Designing a minibinder against Galdieria replication factor A protein 3

The binder covers a largely hydrophobic surface of replication factor A protein 3 from Galdieria, formed by a helix near the C-terminus, neighboring strands and loops, and a stretch near the N-terminus. The starting binder is a 78-residue helical protein that lays mainly its first and fourth helices against this surface. All structures here are modeled, and the effects on binding are computed estimates that no experiment has tested.

Target sequence: MTTVSALPTEKAPFVNGSTIRQYVGKKVFIAGKVISLREGTLLVQTSDQQQLQIFGSRCTVGEGVPILCLVFVSPNGTATEIQTFPAGNNFDLNLYEEVSKFCNGPFASLF

Starting binder sequence: MSFEEFLKKFSELLSPEGWAEYQNEDPEEAAREFREEIEEVLETGPFSPEEREIIEKFAKVLEPAVIMFAKAAKEAAQ

In silico complex, binder last:
């Protein structure tokens, strides 16, 4: 069975739990740690320590593993998974948080 | 290059054209090319200490992302 590529066909910015709601109806990248995966629903602790439910997940990594997830943003503060990339335990979520805030801060118009 | 020019270059990596630059490359080669580009950017300064720190933080987040995307593209092509 051939897996369809989920690489973005349009710009997908880096966001966090506080900024993701600005992108309702769009695709974004969000990083975090897996809290749980139950029946295709992925619960992630984001880089800014919020919780995000991601539906339709095919994620196979275990709890506490850092991930970078391409998602479609829903109006109700949740998201739908397009593709999850295992980031490995060396992925620095604190550094990701700083970058995501910068991308959505004073220079956001350049992104 | 100026700091604003760096920010514009970084933002292009968040686009289909930017990701496509790395999709068909070997992940280790993509990472090496990315690191070389960042070193070149830092040499074109001057950057303030604060600007330099921001550039380095961006690089540390982007390099793993470039690797992840290159690996995903190779797996999809198989």
């Amino acid at each position: 069975m051939t897996t369809v590529s989920a690489l973005p066909t349009e710009k997908a910015p880096f966001v966090n739990g506080s900024t993701i709601r600005q992108y309702v109806g769009k695709k974004v990248f969000i990083a975090g740690k897996v809290i749980s995966l139950r029946e295709g629903t992925l619960l992630v602790q984001t880089s800014d320590q919020q919780q995000l439910q991601i539906f339709g997940s095919r994620c196979t990594v275990g709890e506490g593993v850092p991930i970078l997830c391409l998602v479609f943003v829903s109006p109700n503060g949740t998201a739908t998974e397009i593709q999850t990339f295992p980031a490995g335990n060396n992925f620095d979520l604190n550094l990701y948080e700083e970058v995501s805030k910068f991308c959505n801060g004073p220079f956001a118009s350049l992104f | 290059m100026s700091f604003e020019e760096f920010l514009k270059k970084f933002s292009e990596l968040l686009s289909p054209e930017g990701w496509a630059e790395y999709q068909n490359e070997d992940p280790e080669e993509a990472a090496r090319e990315f690191r070389e580009e960042i070193e070149e950017v830092l040499e074109t300064g001057p950057f303030s200490p604060e600007e330099r720190e921001i550039i380095e933080k961006f690089a540390k987040v982007l390099e793993p992302a470039v690797i992840m995307f290159a690996k995903a593209a190779k797996e999809a092509a198989q």

Each design is made from the current lead, initially the starting binder, and compared with it. Replacements are always in the binder.

The first design is Glu12Asn, at a helix 1 position with no lasting contact with the target. Versus the starting binder, it is predicted to bind about equally well. Asn12 makes no lasting contact either, which probably explains why losing the charge matters little. The lead is unchanged.

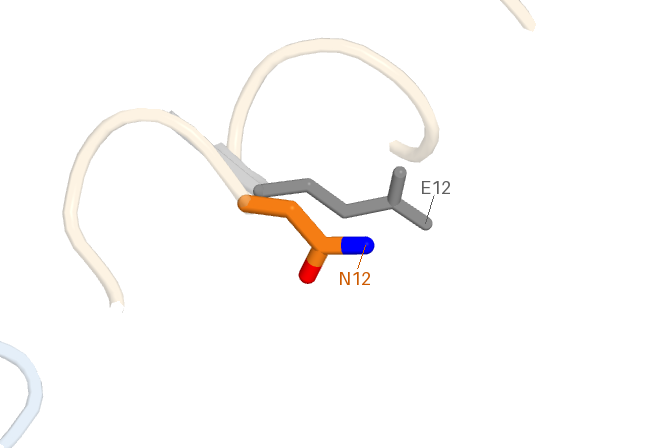
Glu12Asn, with no target residue near enough to draw; close-ups show old side chains in gray, new ones in orange and target residues in blue. Only one of the repeated predictions is pictured each time, with dashes for its possible hydrogen bonds; the text follows the consensus of the predictions, so the two can differ.

The next design combines Met68His and Phe69Ile in helix 4. Met68 lies against the target's Leu68, Phe85, Ala87 and Phe91, and Phe69 against its Leu7, Phe29 and Phe85. One would expect this variant to bind more weakly than the current lead. It cannot be placed on the target reliably, so its contacts are unknown. A polar histidine may suit this greasy patch poorly, but the two effects cannot be separated here. Neither replacement is kept.

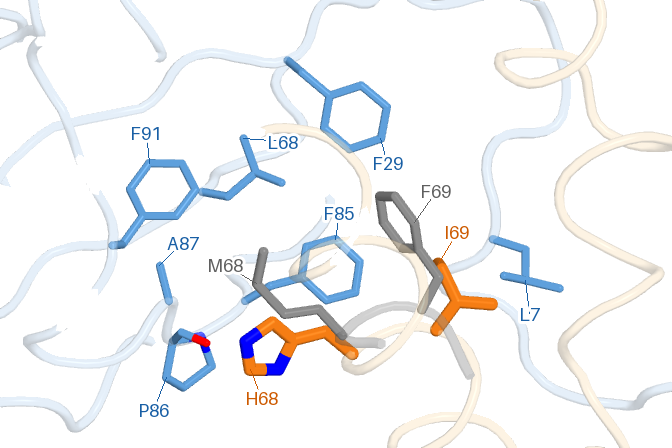
Met68His and Phe69Ile with target residues including Phe29, Leu68, Phe85 and Phe91.

Ala65Ile enlarges a helix 4 residue that has no regular contact with the target. The prediction is better binding. Ile65 reaches the target's Phe14, Leu68 and Phe91, and the binder's Met68 gains target Pro86, although its Val61 loses target Phe14. The branched side chain probably fills hydrophobic space that alanine leaves empty. This design becomes the lead.

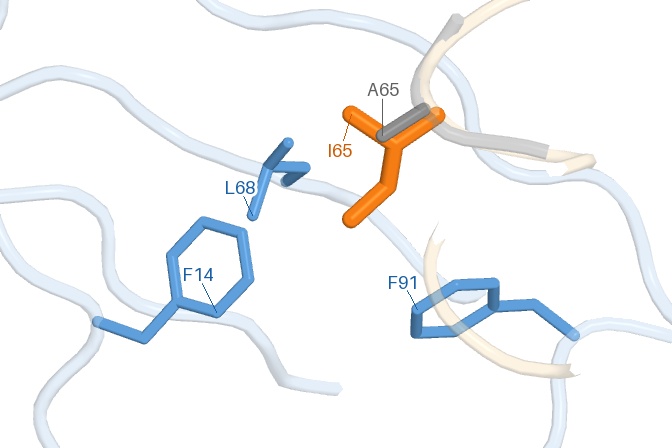
Ala65Ile with the target's Phe14, Leu68 and Phe91.

Lys57Phe replaces a lysine that rests on the target's Leu95 and forms a salt bridge with its Glu98. The variant is modeled to engage the target less strongly than the current lead. Phe57 touches both residues and adds target Val99, but cannot pair with the charge. The extra hydrophobic contact apparently does not repay the lost salt bridge, and Lys57 stays.

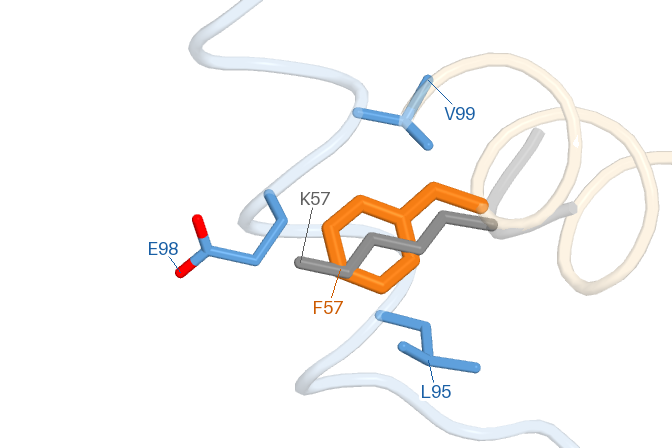
Lys57Phe with the target's Leu95, Glu98 and Val99.

Ser2Thr alters an N-terminal loop residue that does not consistently touch the target. The model suggests that affinity remains about where it was. Thr2 is also outside the interface, so its added methyl group presumably has nothing to meet. The lead keeps serine.

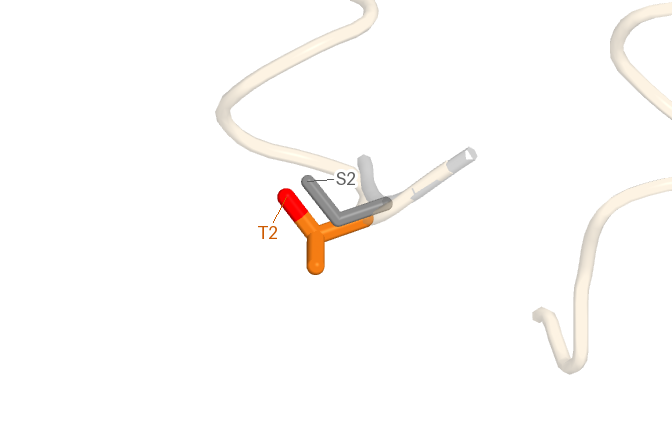
Ser2Thr, with no target residue close enough to show.

Pro16Asp, Trp19Met and Ala31Gly come together. In helix 2, Pro16 touches the target's Thr9 and Glu10, and Trp19 its Leu7 and Phe29; Ala31 in helix 3 has no stable contact. With these replacements, predicted affinity rises. Asp16 forms a salt bridge with target Lys27, Met19 retains target Phe29, and Gly31 remains off the interface. The charge pair is a plausible reason, though no replacement is isolated. All three enter the lead.

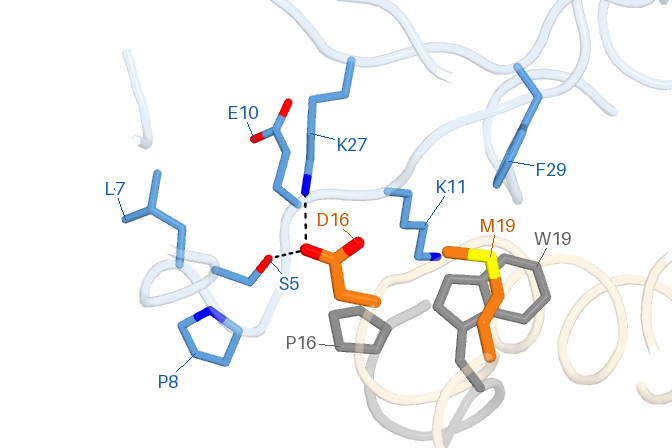
Pro16Asp and Trp19Met with target residues including Leu7, Glu10, Lys27 and Phe29.

Phe69Tyr adds a hydroxyl to the ring that meets the target's Phe29 and Phe85. Versus the current lead, it is predicted to bind worse. Tyr69 keeps both partners, but the binder's Met19, Leu62 and Ile65 lose target Phe29, Phe14 and Phe91, respectively. Making room for the polar group may disturb neighboring packing. The design is set aside.

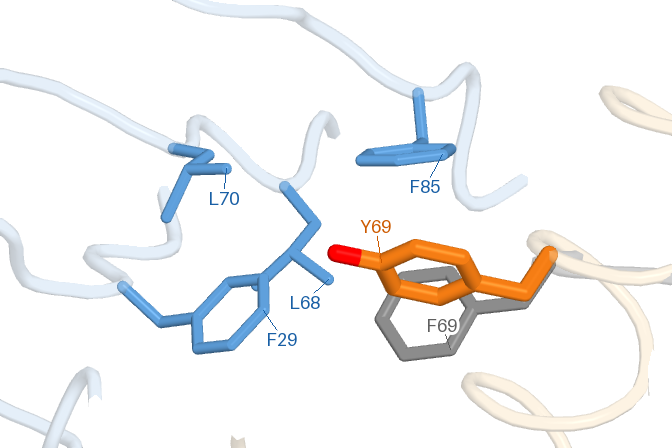
Phe69Tyr with the target's Phe29, Leu68, Leu70 and Phe85.

Another design pairs Ser11Gly with Phe69Ile. Ser11 hydrogen-bonds to the target's Lys11 and the backbone of its Leu110, and touches its Phe111; Phe69 meets its Phe29 and Phe85. One would expect tighter binding than with the current lead. Gly11 only grazes Lys11 and Phe111, Ile69 retains just Phe85, and the binder's Phe3 loses target Phe107. These thinner contacts do not explain the gain, and neither replacement can be credited alone. Both are carried forward.

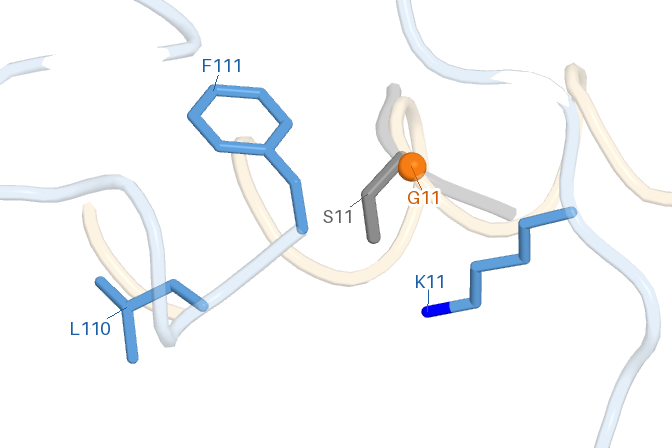
Ser11Gly with the target's Lys11, Leu110 and Phe111.

Phe3Tyr and Leu7His change helix 1, where Phe3 touches the target's Phe102 and Leu7 sits among its Phe102, Phe107, Leu110 and Phe111. The prediction is far worse binding. Tyr3 moves to Leu110, and His7 keeps Leu110 and Phe111, hydrogen-bonding to the latter's backbone. Both leave Phe102, and the backbone hydrogen bond from binder Leu14 to target Ala12 disappears. Added polarity probably unsettles the helix on this hydrophobic cluster. The lead stands.

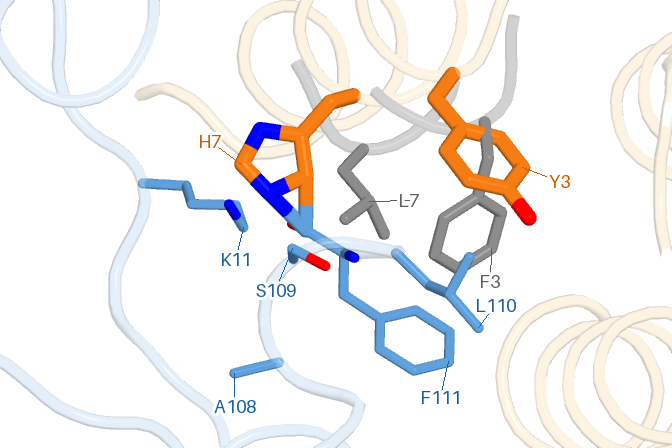
Leu7His and Phe3Tyr, with the old binder overlaid on the new pose, near target residues including Leu110 and Phe111.

Met68His, now alone, replaces the methionine that spans the target's Leu68, Phe85, Ala87 and Phe91. The variant is modeled to engage the target far less strongly than the current lead. His68 hydrogen-bonds to the backbone of target Thr84 and touches Phe85 and Pro86, but abandons the rest of the patch. A flexible, nonpolar chain seems more valuable here than a hydrogen bond, which may also account for the earlier result with histidine. Met68 stays.

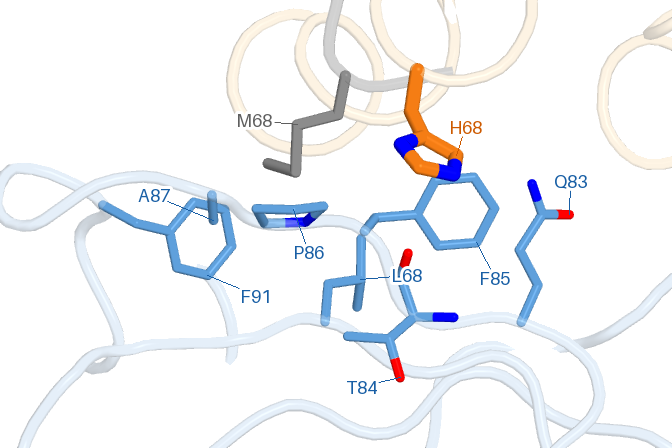
Met68His with target residues including Leu68, Thr84, Phe85, Pro86 and Phe91.

Ser15Glu, Pro64Val and Ile69Phe form the next design. Ser15 brushes the target's Thr9, Glu10 and Lys11, Pro64 touches its Phe91, and Ile69 its Phe85. The model suggests that affinity ends up far lower. Glu15 contacts Lys11, Val64 keeps Phe91, and Phe69 trades Phe85 for Phe29. The binder also loses its backbone bond to target Ala12 and the contacts of Met19 with target Phe29 and Ile65 with target Phe91. This suggests a broad disturbance, attributable to no single replacement, and none is kept.

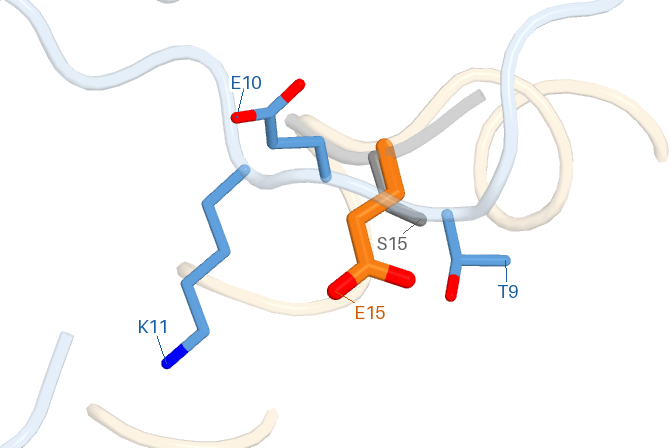
Ser15Glu with the target's Thr9, Glu10 and Lys11.

Phe3Asn and Met68Lys alter the residues that meet target Phe102 and the patch around target Phe85 and Phe91, respectively. With this pair, predicted affinity falls sharply. No dependable bound arrangement emerges. Putting an amide and a charge against hydrophobic surfaces is probably costly, in unknown shares. The lead is unchanged.

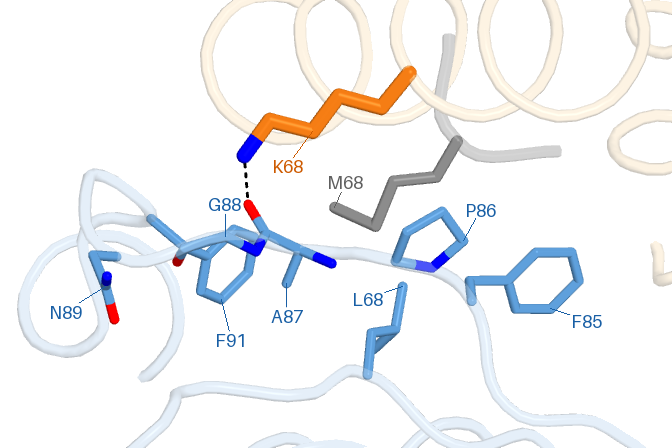
Met68Lys with target residues including Leu68, Phe85, Ala87 and Phe91.

Leu62Tyr and Ile65Leu change residues that both touch target Phe14, with Ile65 also meeting target Leu68 and Phe91. Versus the current lead, the pair is predicted to bind worse. Tyr62 keeps Phe14, Leu65 exchanges Phe91 for Phe29, and the binder's Met68 also loses Phe91. Uncovering that ring may be the cost, though either replacement could cause it. Both are dropped.

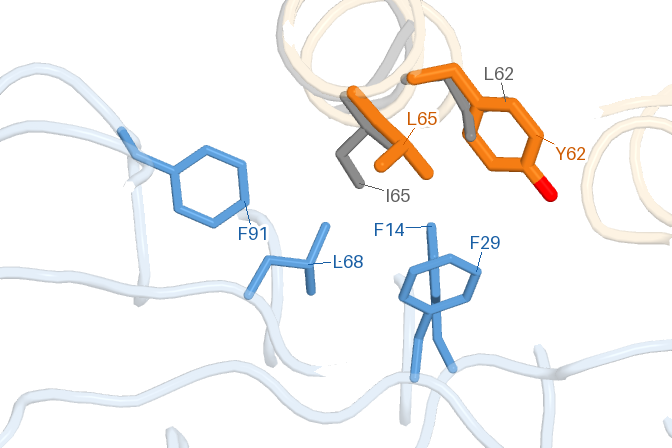
Ile65Leu and Leu62Tyr with the target's Phe14, Phe29, Leu68 and Phe91.

Leu7Val is next combined with Leu14Met. Leu7 occupies the cluster around target Phe102 and Phe111, while Leu14 touches target Phe14 and Phe29 and makes the backbone bond to Ala12. One would expect far weaker binding than with the current lead. Val7 keeps leucine's partners, whereas Met14 loses the bond and swaps Phe29 for target Cys103. The shorter valine might shift helix 1, but this design alone cannot tell. It is not adopted.

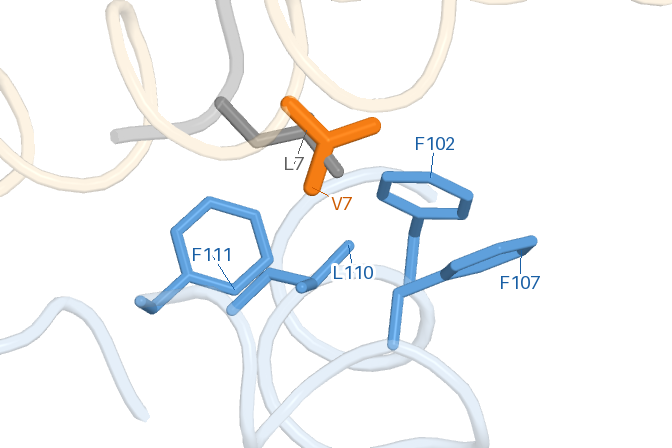
Leu7Val with the target's Phe102, Phe107, Leu110 and Phe111.

Phe3Arg, Leu14Arg and Asp16Glu follow. Phe3 touches target Phe102 and Leu14 target Phe14 and Phe29, while Asp16 pairs with target Lys27 and hydrogen-bonds, backbone to backbone, with target Glu10. The prediction is much worse binding. Arg3 only skims target Leu110, Arg14 brings its positive charge close to target Lys11, and the binder's Leu7 loses target Phe102 and Phe107. Glu16 preserves the salt bridge, so the arginines on hydrophobic sites are the likelier cause. The lead stands.

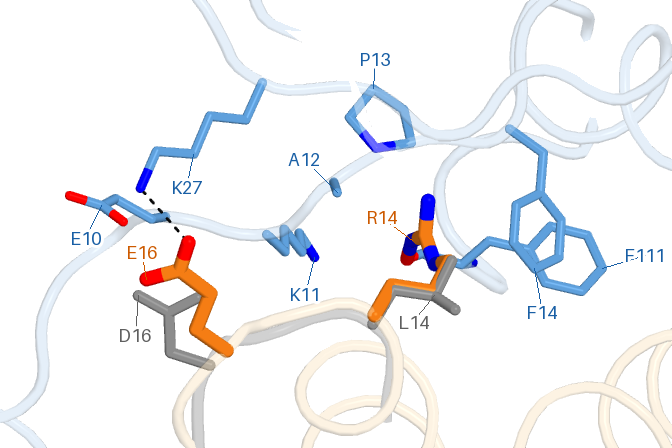
Leu14Arg and Asp16Glu with target residues including Lys11, Phe14, Lys27 and Phe111.

Leu14Met alone changes the residue that meets the target's Ala12, Phe14 and Phe29. The variant is modeled to engage the target about as strongly as the current lead. Met14 preserves these contacts, backbone bond included, probably because it resembles leucine in size and character. This points to Leu7Val, alone or in combination, as the source of the earlier pair's large loss. The lead keeps Leu14.

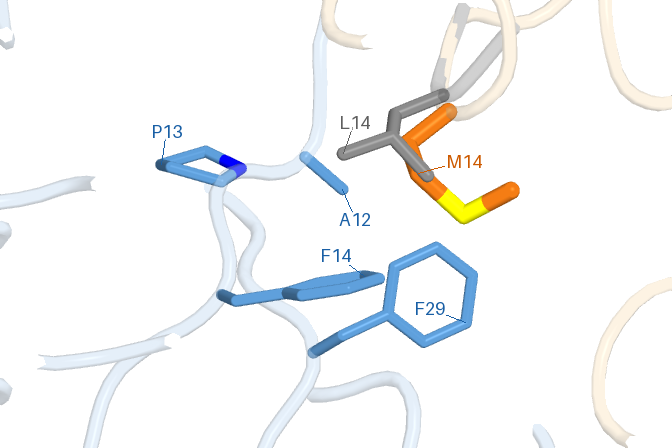
Leu14Met with the target's Ala12, Pro13, Phe14 and Phe29.

Leu62Met replaces a helix 4 leucine that rests against target Phe14. The model suggests that affinity is higher than before. Met62 makes only slight contact with that ring, so the contacts offer no explanation; an unbranched chain may simply fit more easily. This design becomes the lead.

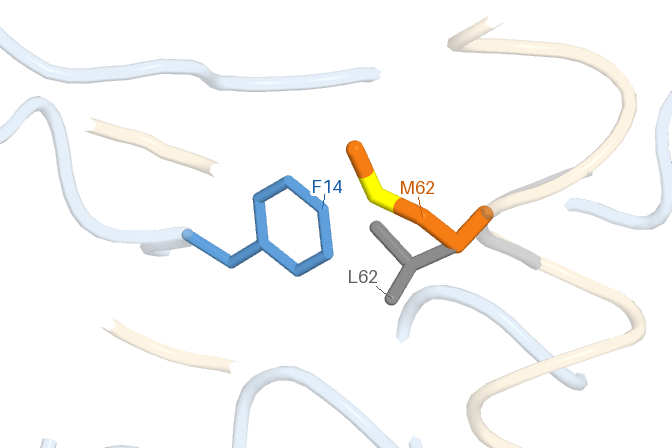
Leu62Met with the target's Phe14.

The best design overall carries Ser11Gly, Pro16Asp, Trp19Met, Ala31Gly, Leu62Met, Ala65Ile and Phe69Ile. It is predicted to bind far better than the starting binder, with a confidently modeled interface.

Final binder sequence: MSFEEFLKKFGELLSDEGMAEYQNEDPEEAGREFREEIEEVLETGPFSPEEREIIEKFAKVMEPIVIMIAKAAKEAAQ

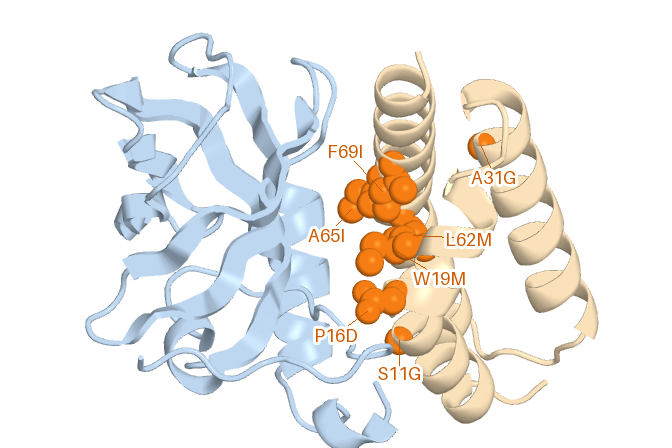
The whole final complex, with the target in pale blue, the binder in pale orange and side chains that differ from the start as orange spheres.

The predictions favor close hydrophobic coverage of this target's aromatic clusters. The binder's Phe3, Leu7 and Phe58 cover the region around target Phe102 and Phe111, where position 7 appears to need leucine's reach. Ile65 and Met68 cover target Leu68 and Phe91, supported by Val61 and Pro64, with Ile69 on target Phe85. Position 14 accepts leucine or methionine while bonding through its backbone to target Ala12, and position 62 favors methionine. Charges are favored where they have partners: Lys57 with target Glu98 and, less certainly, Asp16 with target Lys27. The predictions argue against histidine at 68, tyrosine at 69 and phenylalanine at 57 and, on evidence from combined replacements, against polar or charged side chains at 3, 7 and 14.